# Editing a minibinder against bacteriohemerythrin

The starting design is a helical minibinder of 68 residues that rests its first and third helices on a largely helical face of bacteriohemerythrin from Geoalkalibacter sp. Nothing here is measured: every structure and every effect on binding is a computed prediction.

Target sequence: MTITAFIQWTPAYSVRNTVLDRQHQFVIEVINELYQARLHRRTALEFRAIFQKLSQYTRTHLAYEEKFLADNGYPEQEAHARLHQAMKIRIHAIEQQNETDDVDISQELFDFLKDWWLTHILEEDMRYAKYFENRSS

Starting binder sequence: NSPLSEEEREELREDKAMGQEFGEYLLKYSNDKEAVERYMRDIEEAENLEEWFKAFDALQEALEAAEQ

Here is the predicted structure of the unmutated complex.
């Protein structure tokens, strides 16, 4: 039992797609790793490396999801991609700040990461899950 | 002529590295380890992003069948 799991995956987060669910779980694991680095007072270099991993995986996952939605005819895929673009811009800005300043990560950053990812999954991703579920019926 | 720009090659390299890390994560939890290992080989051998994306699609199909 770990007291340091910042975000815990639950079945309520499933979009009923195995690879996408695993990708969401992996993002959550990286966010939890970043939180652990804060709690254990890891070096600025270590923290920056984990954040770069989060940024890289976020970009890669969002690109795969966008292609999945386009390939499968999700009508709102462009609007969904615009939400993704806003996140990618925000994450890039944080990376730039981390390179020029002390990487003392605030609780505000972790609240943002948790809120964005869980809200996106539970609201925006769930819209496409419902869309595909309705088509199969 | 090379079909990939410098930017595209760097992006593919980064995607492959992340895809391998995702594969290592999946090996801990998957019921179909052969499918995960095949995915990891496919992304390493991908020559462009389309081939890289296809590796994920094949993985999805295999994992969904295993978890039915």
């Amino acid at each position: 039992m770990t007291i340091t799991a910042f975000i815990q995956w639950t079945p309520a987060y499933s979009v009923r797609n195995t690879v996408l669910d695993r990708q969401h779980q992996f993002v959550i694991e990286v966010i939890n790793e970043l939180y652990q680095a804060r709690l254990h007072r890891r070096t600025a270099l270590e923290f920056r490396a984990i954040f770069q991993k989060l940024s890289q995986y976020t970009r890669t996952h969002l690109a795969y999801e966008e292609k999945f939605l386009a390939d499968n005819g999700y009508p709102e895929q462009e609007a969904h991609a615009r939400l993704h673009q806003a996140m990618k811009i925000r994450i890039h800005a944080i990376e730039q700040q981390n390179e020029t300043d002390d990487v003392d990560i605030s609780q505000e950053l972790f609240d943002f990461l948790k809120d964005w990812w869980l809200t996106h999954i539970l609201e925006e991703d769930m819209r496409y899950a419902k869309y595909f579920e309705n088509r199969s019926s | 002529n090379s079909p990939l720009s410098e930017e595209e090659r760097e992006e593919l390299r980064e995607d492959k590295a992340m895809g391998q890390e995702f594969g290592e994560y999946l090996l801990k939890y998957s019921n179909d380890k052969e499918a995960v290992e095949r995915y990891m080989r496919d992304i390493e051998e991908a020559e462009n992003l389309e081939e890289w994306f296809k590796a994920f699609d094949a993985l999805q199909e295999a994992l969904e069948a295993a978890e039915q």

On binder helix 1, M18, F22 and Y25 gather around target F26, while E14 and D15 form salt bridges with target R59. On binder helix 3, F53 and F56 lie against target Y64, and L59, Q60 and L63 cover target T18 and V19. Each new design is made from the best so far, the incumbent, and compared with it.

## 1. F56L

F56L is predicted to strengthen binding greatly. On binder helix 3, the old phenylalanine and the new leucine both rest against target Y64, so the contacts alone do not explain the gain. The smaller side chain may let the helix settle more comfortably. This design becomes the incumbent.

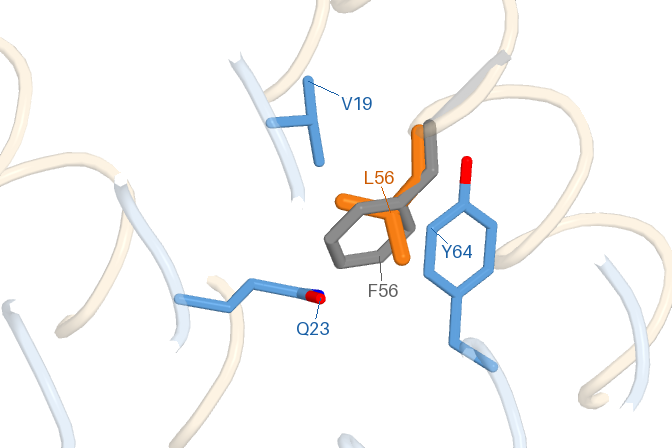
Binder edit F56L beside target V19, Q23 and Y64, with the old side chain in gray, the new one in orange and target residues in blue. Each close-up shows one of several predicted models, with close polar atoms joined by dashes; the discussion ignores those that don't recur across predictions.

## 2. E11I+F22Y

With E11I+F22Y, predicted binding is sharply reduced, and the binder cannot be placed reliably. In the incumbent, binder E11 has no lasting contact with the target, whereas F22 nestles among target R22, Q23 and F26. An added hydroxyl could be costly to bury there, but the two edits cannot be separated. Neither is kept.

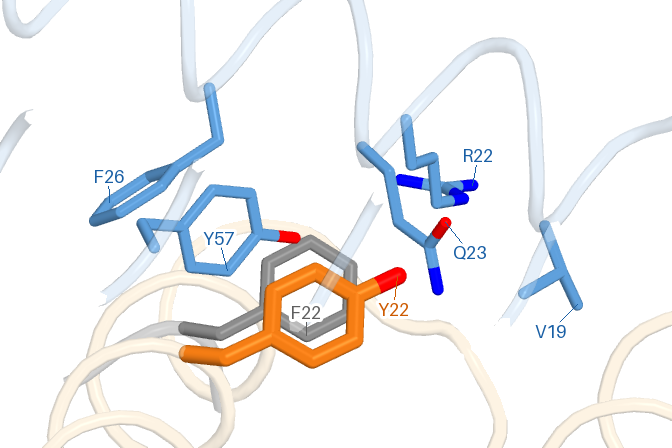
Binder edit F22Y among target V19, R22, Q23, F26 and Y57.

## 3. E7A+Q60N

E7A+Q60N is predicted to bind better. In the incumbent, binder Q60 simply lies against target V19. Asparagine, one methylene shorter, keeps that contact and hydrogen-bonds to the backbone of target T18 and V19, while binder E64 gains a bond to the T18 backbone. Binder position 7 has no steady partner before or after, making Q60N the likelier cause, though it is not tested alone. Both edits carry forward.

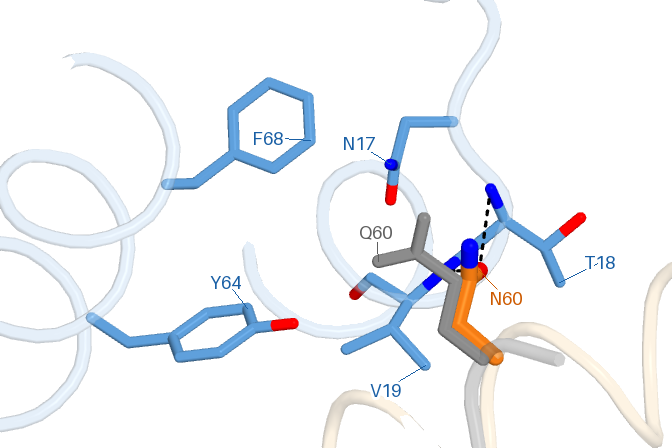
Binder edit Q60N near target N17, T18 and V19.

## 4. L63N

Predicted affinity is much lower with L63N. The binder's new asparagine still touches target T18, but the pose shifts, and binder N60 and E64 lose their hydrogen bonds to the target backbone. Leucine's nonpolar contact probably helps hold helix 3 where those bonds can form. The incumbent keeps L63.

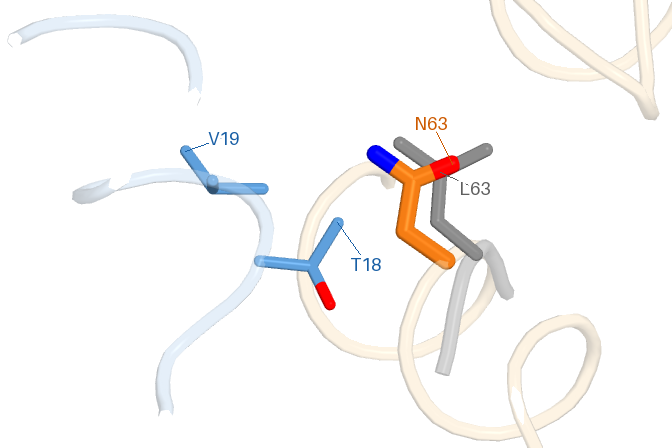
Binder edit L63N next to target T18 and V19.

## 5. F22Y+E64D

F22Y+E64D is predicted to weaken binding severely, leaving no dependable pose. In the incumbent, binder F22 meets target R22, Q23, F26 and Y57, and binder E64 bonds to the backbone of target T18. A shorter aspartate might not reach that backbone, but the echo of design 2 casts more suspicion on F22Y. Both edits are dropped.

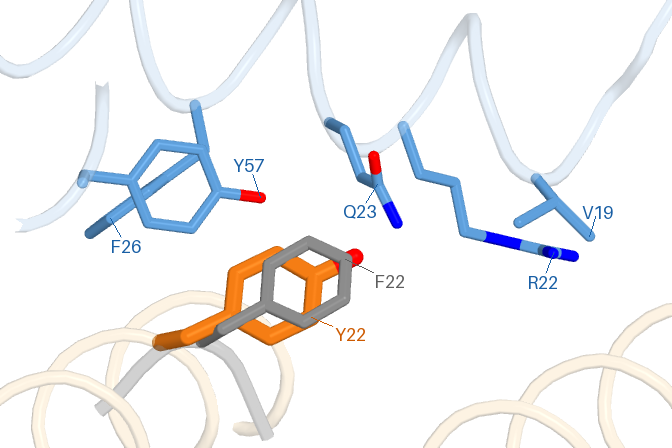
Binder edit F22Y with target R22, Q23, F26 and Y57 around it.

## 6. L59W

L59W is predicted to bind far worse. Binder L59 sits against target V19, and with tryptophan in its place no trustworthy arrangement of the complex emerges. The bulky indole plausibly does not fit where helix 3 approaches the target. Leucine stays.

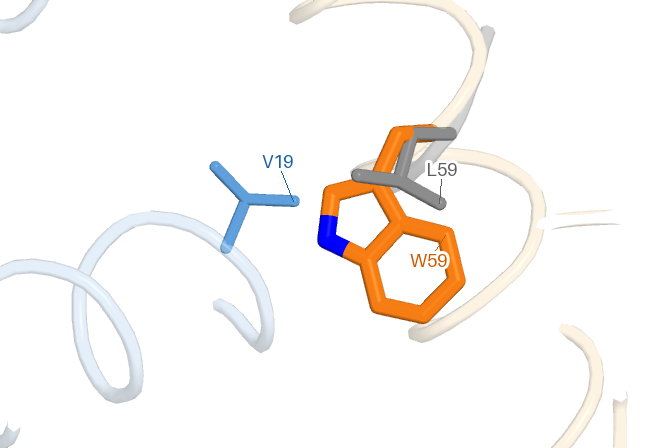
Binder edit L59W by target V19, with the variant laid onto the earlier design's pose.

## 7. Y25F

Y25F leaves predicted binding essentially unchanged. Like tyrosine, the binder's phenylalanine lies against target F26 and E29, and it also touches Q25. This suggests that the ring does the work here and the hydroxyl adds little. The incumbent retains Y25.

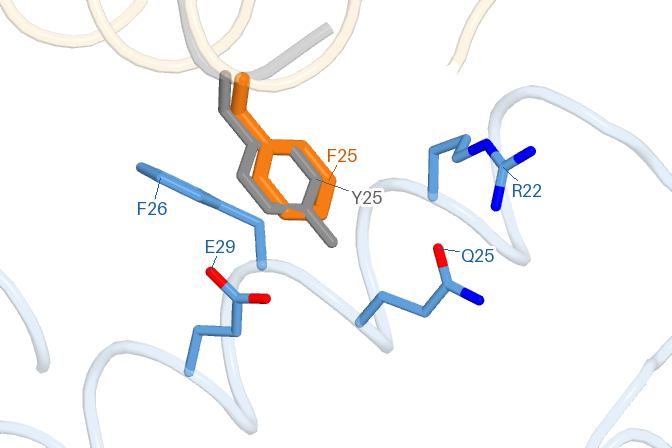
Binder edit Y25F against target R22, Q25, F26 and E29.

## 8. D15Y

D15Y is predicted to boost binding. Although binder D15 pairs with target R59 in the starting design, in the incumbent it only grazes target T60. Tyrosine reaches across target T60 and A63, small residues that leave room for a ring. Nearby, binder E14 gains a salt bridge with target R59 and contact with Q56, and binder M18 meets target T60, suggesting a better-seated helix 1. Y15 joins the incumbent.

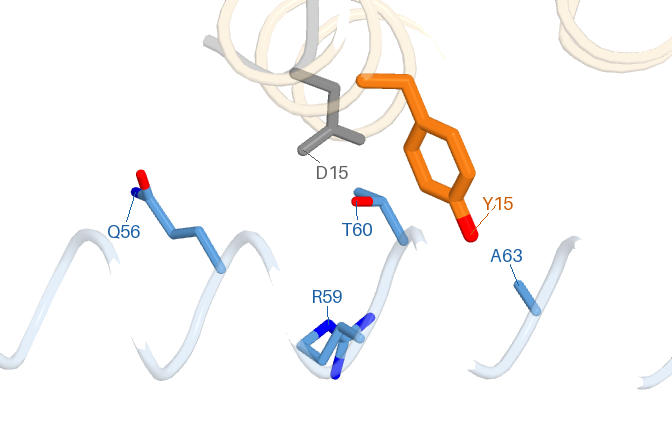
Binder edit D15Y facing target Q56, R59, T60 and A63.

## 9. E21L+Y25W

Predicted affinity is higher with E21L+Y25W. Binder position 21 moves its contact from target F26 to K53, whose long hydrocarbon stem can suit leucine. Binder W25 keeps the tyrosine's contacts with target Q25, F26 and E29 and extends to R22. Elsewhere, binder W52 gains contact with target T60, while binder E64 loses a hydrogen bond to target T18. Broader nonpolar coverage may explain the gain, though neither edit can claim it alone. Both are kept.

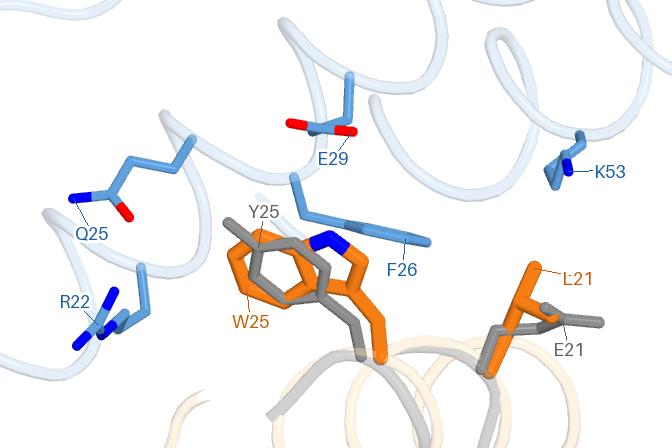
Binder edits E21L+Y25W with target R22, Q25, F26, E29 and K53.

## 10. E14Y+Y15L

E14Y+Y15L is predicted to diminish binding. Binder Y14 hydrogen-bonds to the backbone of target Q56 but gives up glutamate's salt bridge with target R59. Binder L15 reaches only target T60, and target A63 loses contact with binder F53 as well. The new bond apparently cannot offset the lost charge pair, the reduced packing, or both. The incumbent stands.

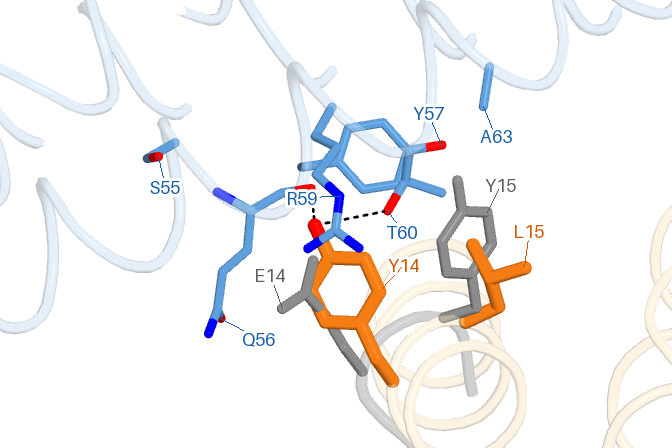
Binder edits E14Y+Y15L near target Q56, R59, T60 and A63.

## 11. M18I+F22I

M18I+F22I is predicted to bind much worse, with no reliable placement on the target. In the incumbent, binder M18 stretches over target Q56, Y57 and T60, sharing Y57 with binder F22. Isoleucine branches close to the backbone and may reproduce neither methionine's flexible reach nor phenylalanine's flat face. Either edit could be responsible, and both are discarded.

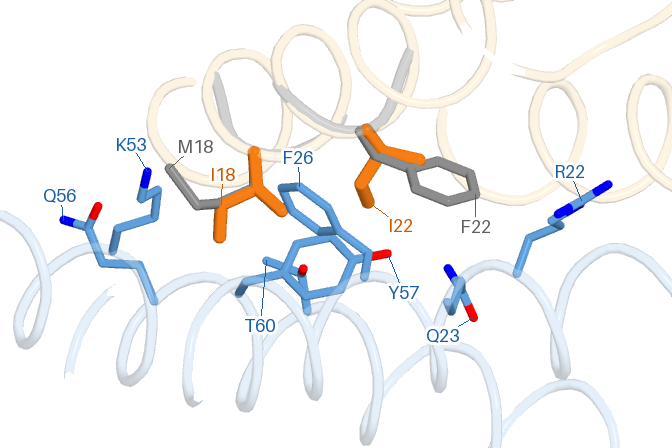
Binder edits M18I+F22I near target F26, Q56, Y57 and T60, with the variant laid onto the earlier design's pose.

## 12. F22V+W25F

Predicted binding is greatly reduced by F22V+W25F, and the pose is too uncertain to read new contacts. Both edits shrink binder side chains that cover target R22 and F26. Since phenylalanine is tolerated at binder position 25 in design 7, losing the ring at 22 seems the greater problem. Neither edit carries forward.

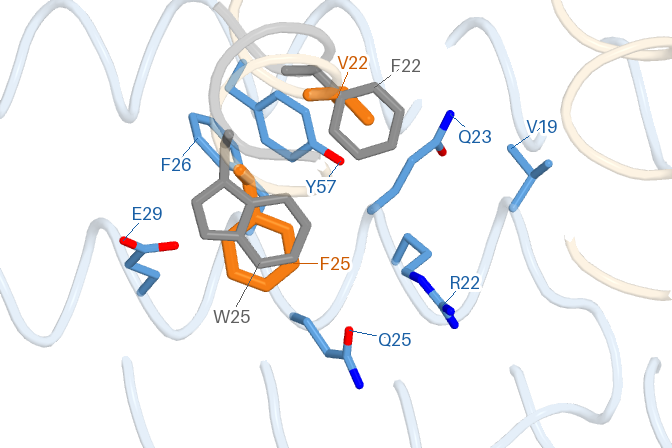
Binder edits F22V+W25F among target R22, Q23, Q25, F26, E29 and Y57.

## 13. L21Y+F53R

L21Y+F53R is predicted to weaken binding. Binder Y21 touches target F26 as well as K53. Binder R53 forms a salt bridge with target D71, but leaves target A63 and puts its positive charge near target K67. The bridge from binder E50 to K67 disappears, as does the contact from binder Y15 to A63. These costs may outweigh the new salt bridge, though L21Y could also contribute. The incumbent remains.

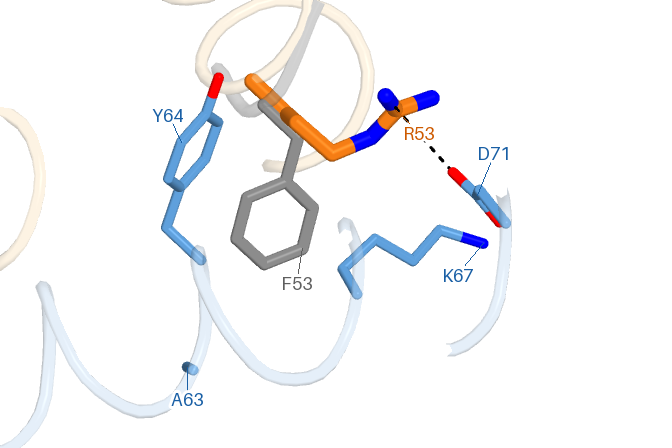
Binder edit F53R beside target A63, Y64, K67 and D71.

## 14. Y15D+L21E

Predicted affinity is lower with Y15D+L21E, which restores two starting residues. Binder E21 forms a salt bridge with target K53, but binder D15 merely brushes target T60. The bridges from binder E14 to target R59 and from binder E50 to target K67 are lost. The changes around position 15 largely reverse design 8, supporting the idea that its ring helps seat helix 1. Y15 and L21 stay.

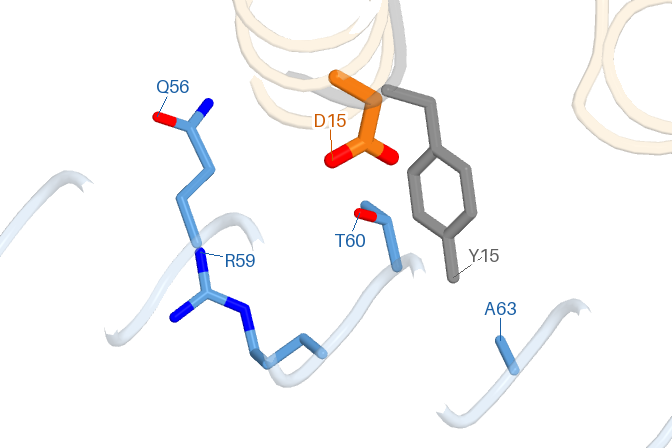
Binder edit Y15D opposite target Q56, R59, T60 and A63.

## 15. F22Y+E50R

F22Y+E50R is predicted to diminish binding drastically, and no credible pose results. E50R removes the binder's acidic partner for target K67, while F22Y again adds a hydroxyl to the ring beside target F26 and Y57. Every design carrying F22Y so far fares similarly despite different companion edits, which implicates it without isolating it. Both edits are set aside.

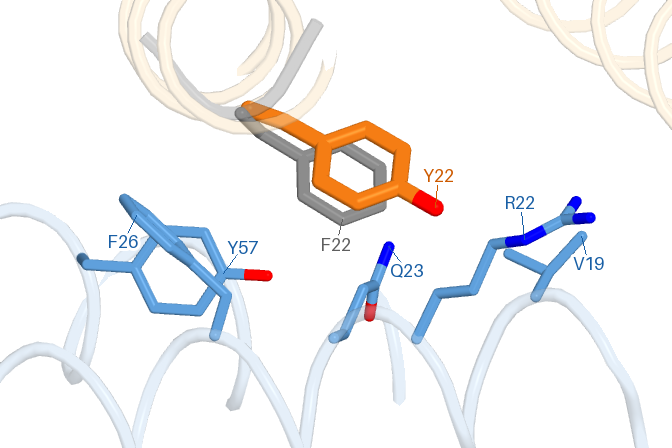
Binder edit F22Y amid target V19, R22, Q23, F26 and Y57.

## 16. L56I+E67T

With L56I+E67T, predicted binding is about the same. Binder I56 keeps target Y64 and adds V19, which also gains binder F22 but loses binder L59. Binder T67 gives up glutamate's marginal touch on target T18, while binder E64 gains a hydrogen bond there. The contacts seem to be redistributed with little net effect, and the incumbent is retained.

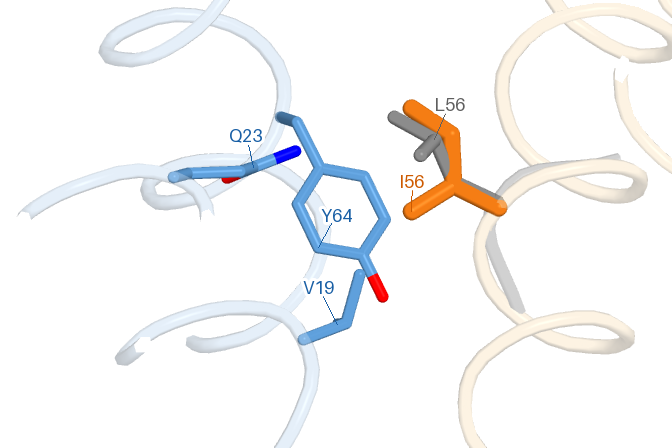
Binder edit L56I near target V19, Q23 and Y64.

## 17. F53Y

F53Y makes no appreciable difference to predicted affinity. The binder's ring stays against target Y64 and K67, although contact with A63 lapses. A hydroxyl may be easy to accommodate here because the neighborhood is polar and probably open to water. The incumbent keeps F53.

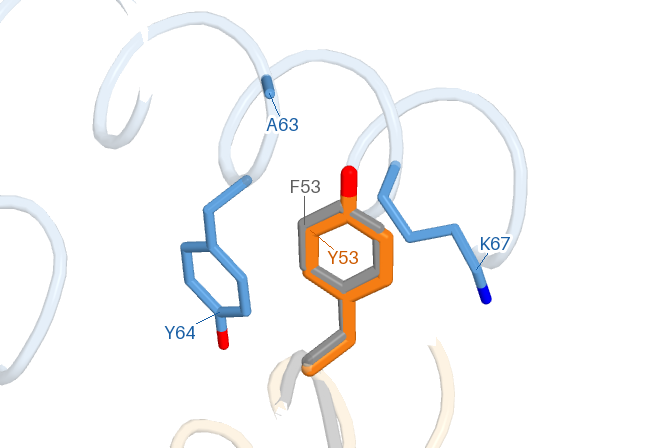
Binder edit F53Y alongside target A63, Y64 and K67.

## 18. E50R+F53M

Predicted binding is effectively unchanged by E50R+F53M. Binder M53 preserves the packing against target A63, Y64 and K67, so an aromatic ring appears optional. Binder R50 loses the salt bridge with target K67 at no evident cost, unless methionine compensates, which points further toward F22Y as the trouble in design 15. Neither edit is adopted.

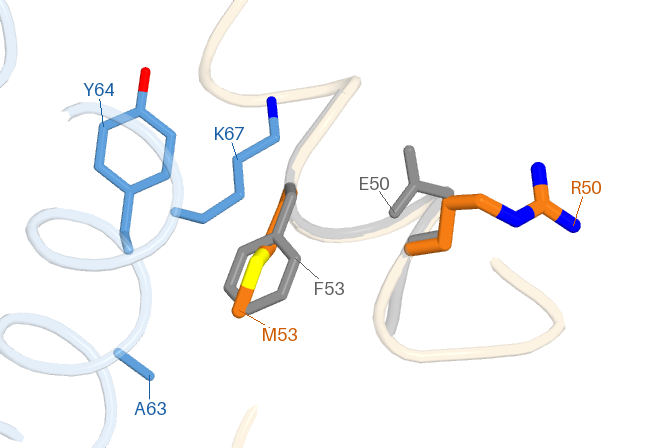
Binder edits E50R+F53M with target A63, Y64 and K67.

## What this target wants from a binder

The best design overall is design 9, which carries E7A+D15Y+E21L+Y25W+F56L+Q60N. It is predicted to bind far better than the starting design, with a confidently modelled interface.

Final binder sequence: NSPLSEAEREELREYKAMGQLFGEWLLKYSNDKEAVERYMRDIEEAENLEEWFKALDALNEALEAAEQ

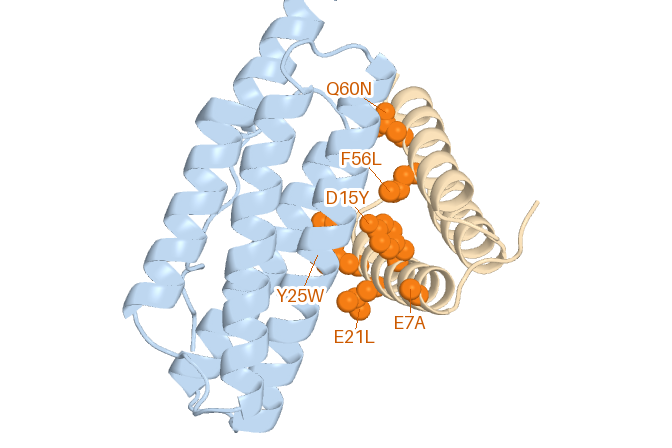
The whole final complex, with the target in pale blue, the binder in pale orange and side chains that differ from the start as orange spheres.

On binder helix 1, the predictions favor a broad, largely nonpolar surface over target F26, Y57, T60 and A63. Binder F22 appears central, since every design replacing it is predicted to bind far worse, though always with a second edit. Around it, the favored binder residues are tyrosine at 15, methionine at 18, and leucine at 21 together with tryptophan at 25, with E14 placed to pair with target R59.

On binder helix 3, the predictions favor medium-sized aliphatic side chains: leucine or isoleucine at 56 against target Y64, and leucines at 59 and 63 against target V19 and T18. Binder N60 supplies a short amide that bonds to the target backbone. Binder position 53 is more permissive, accepting phenylalanine, tyrosine or methionine.

The predictions argue against phenylalanine at binder position 56, tryptophan at 59, asparagine at 63, and probably tyrosine or a smaller side chain at 22. They also discourage trading packing for a new salt bridge, as in the designs with binder R53 or restored E21. Overall, they favor side chains that fit this surface closely, supported by hydrogen bonds to the backbone of target T18 and V19.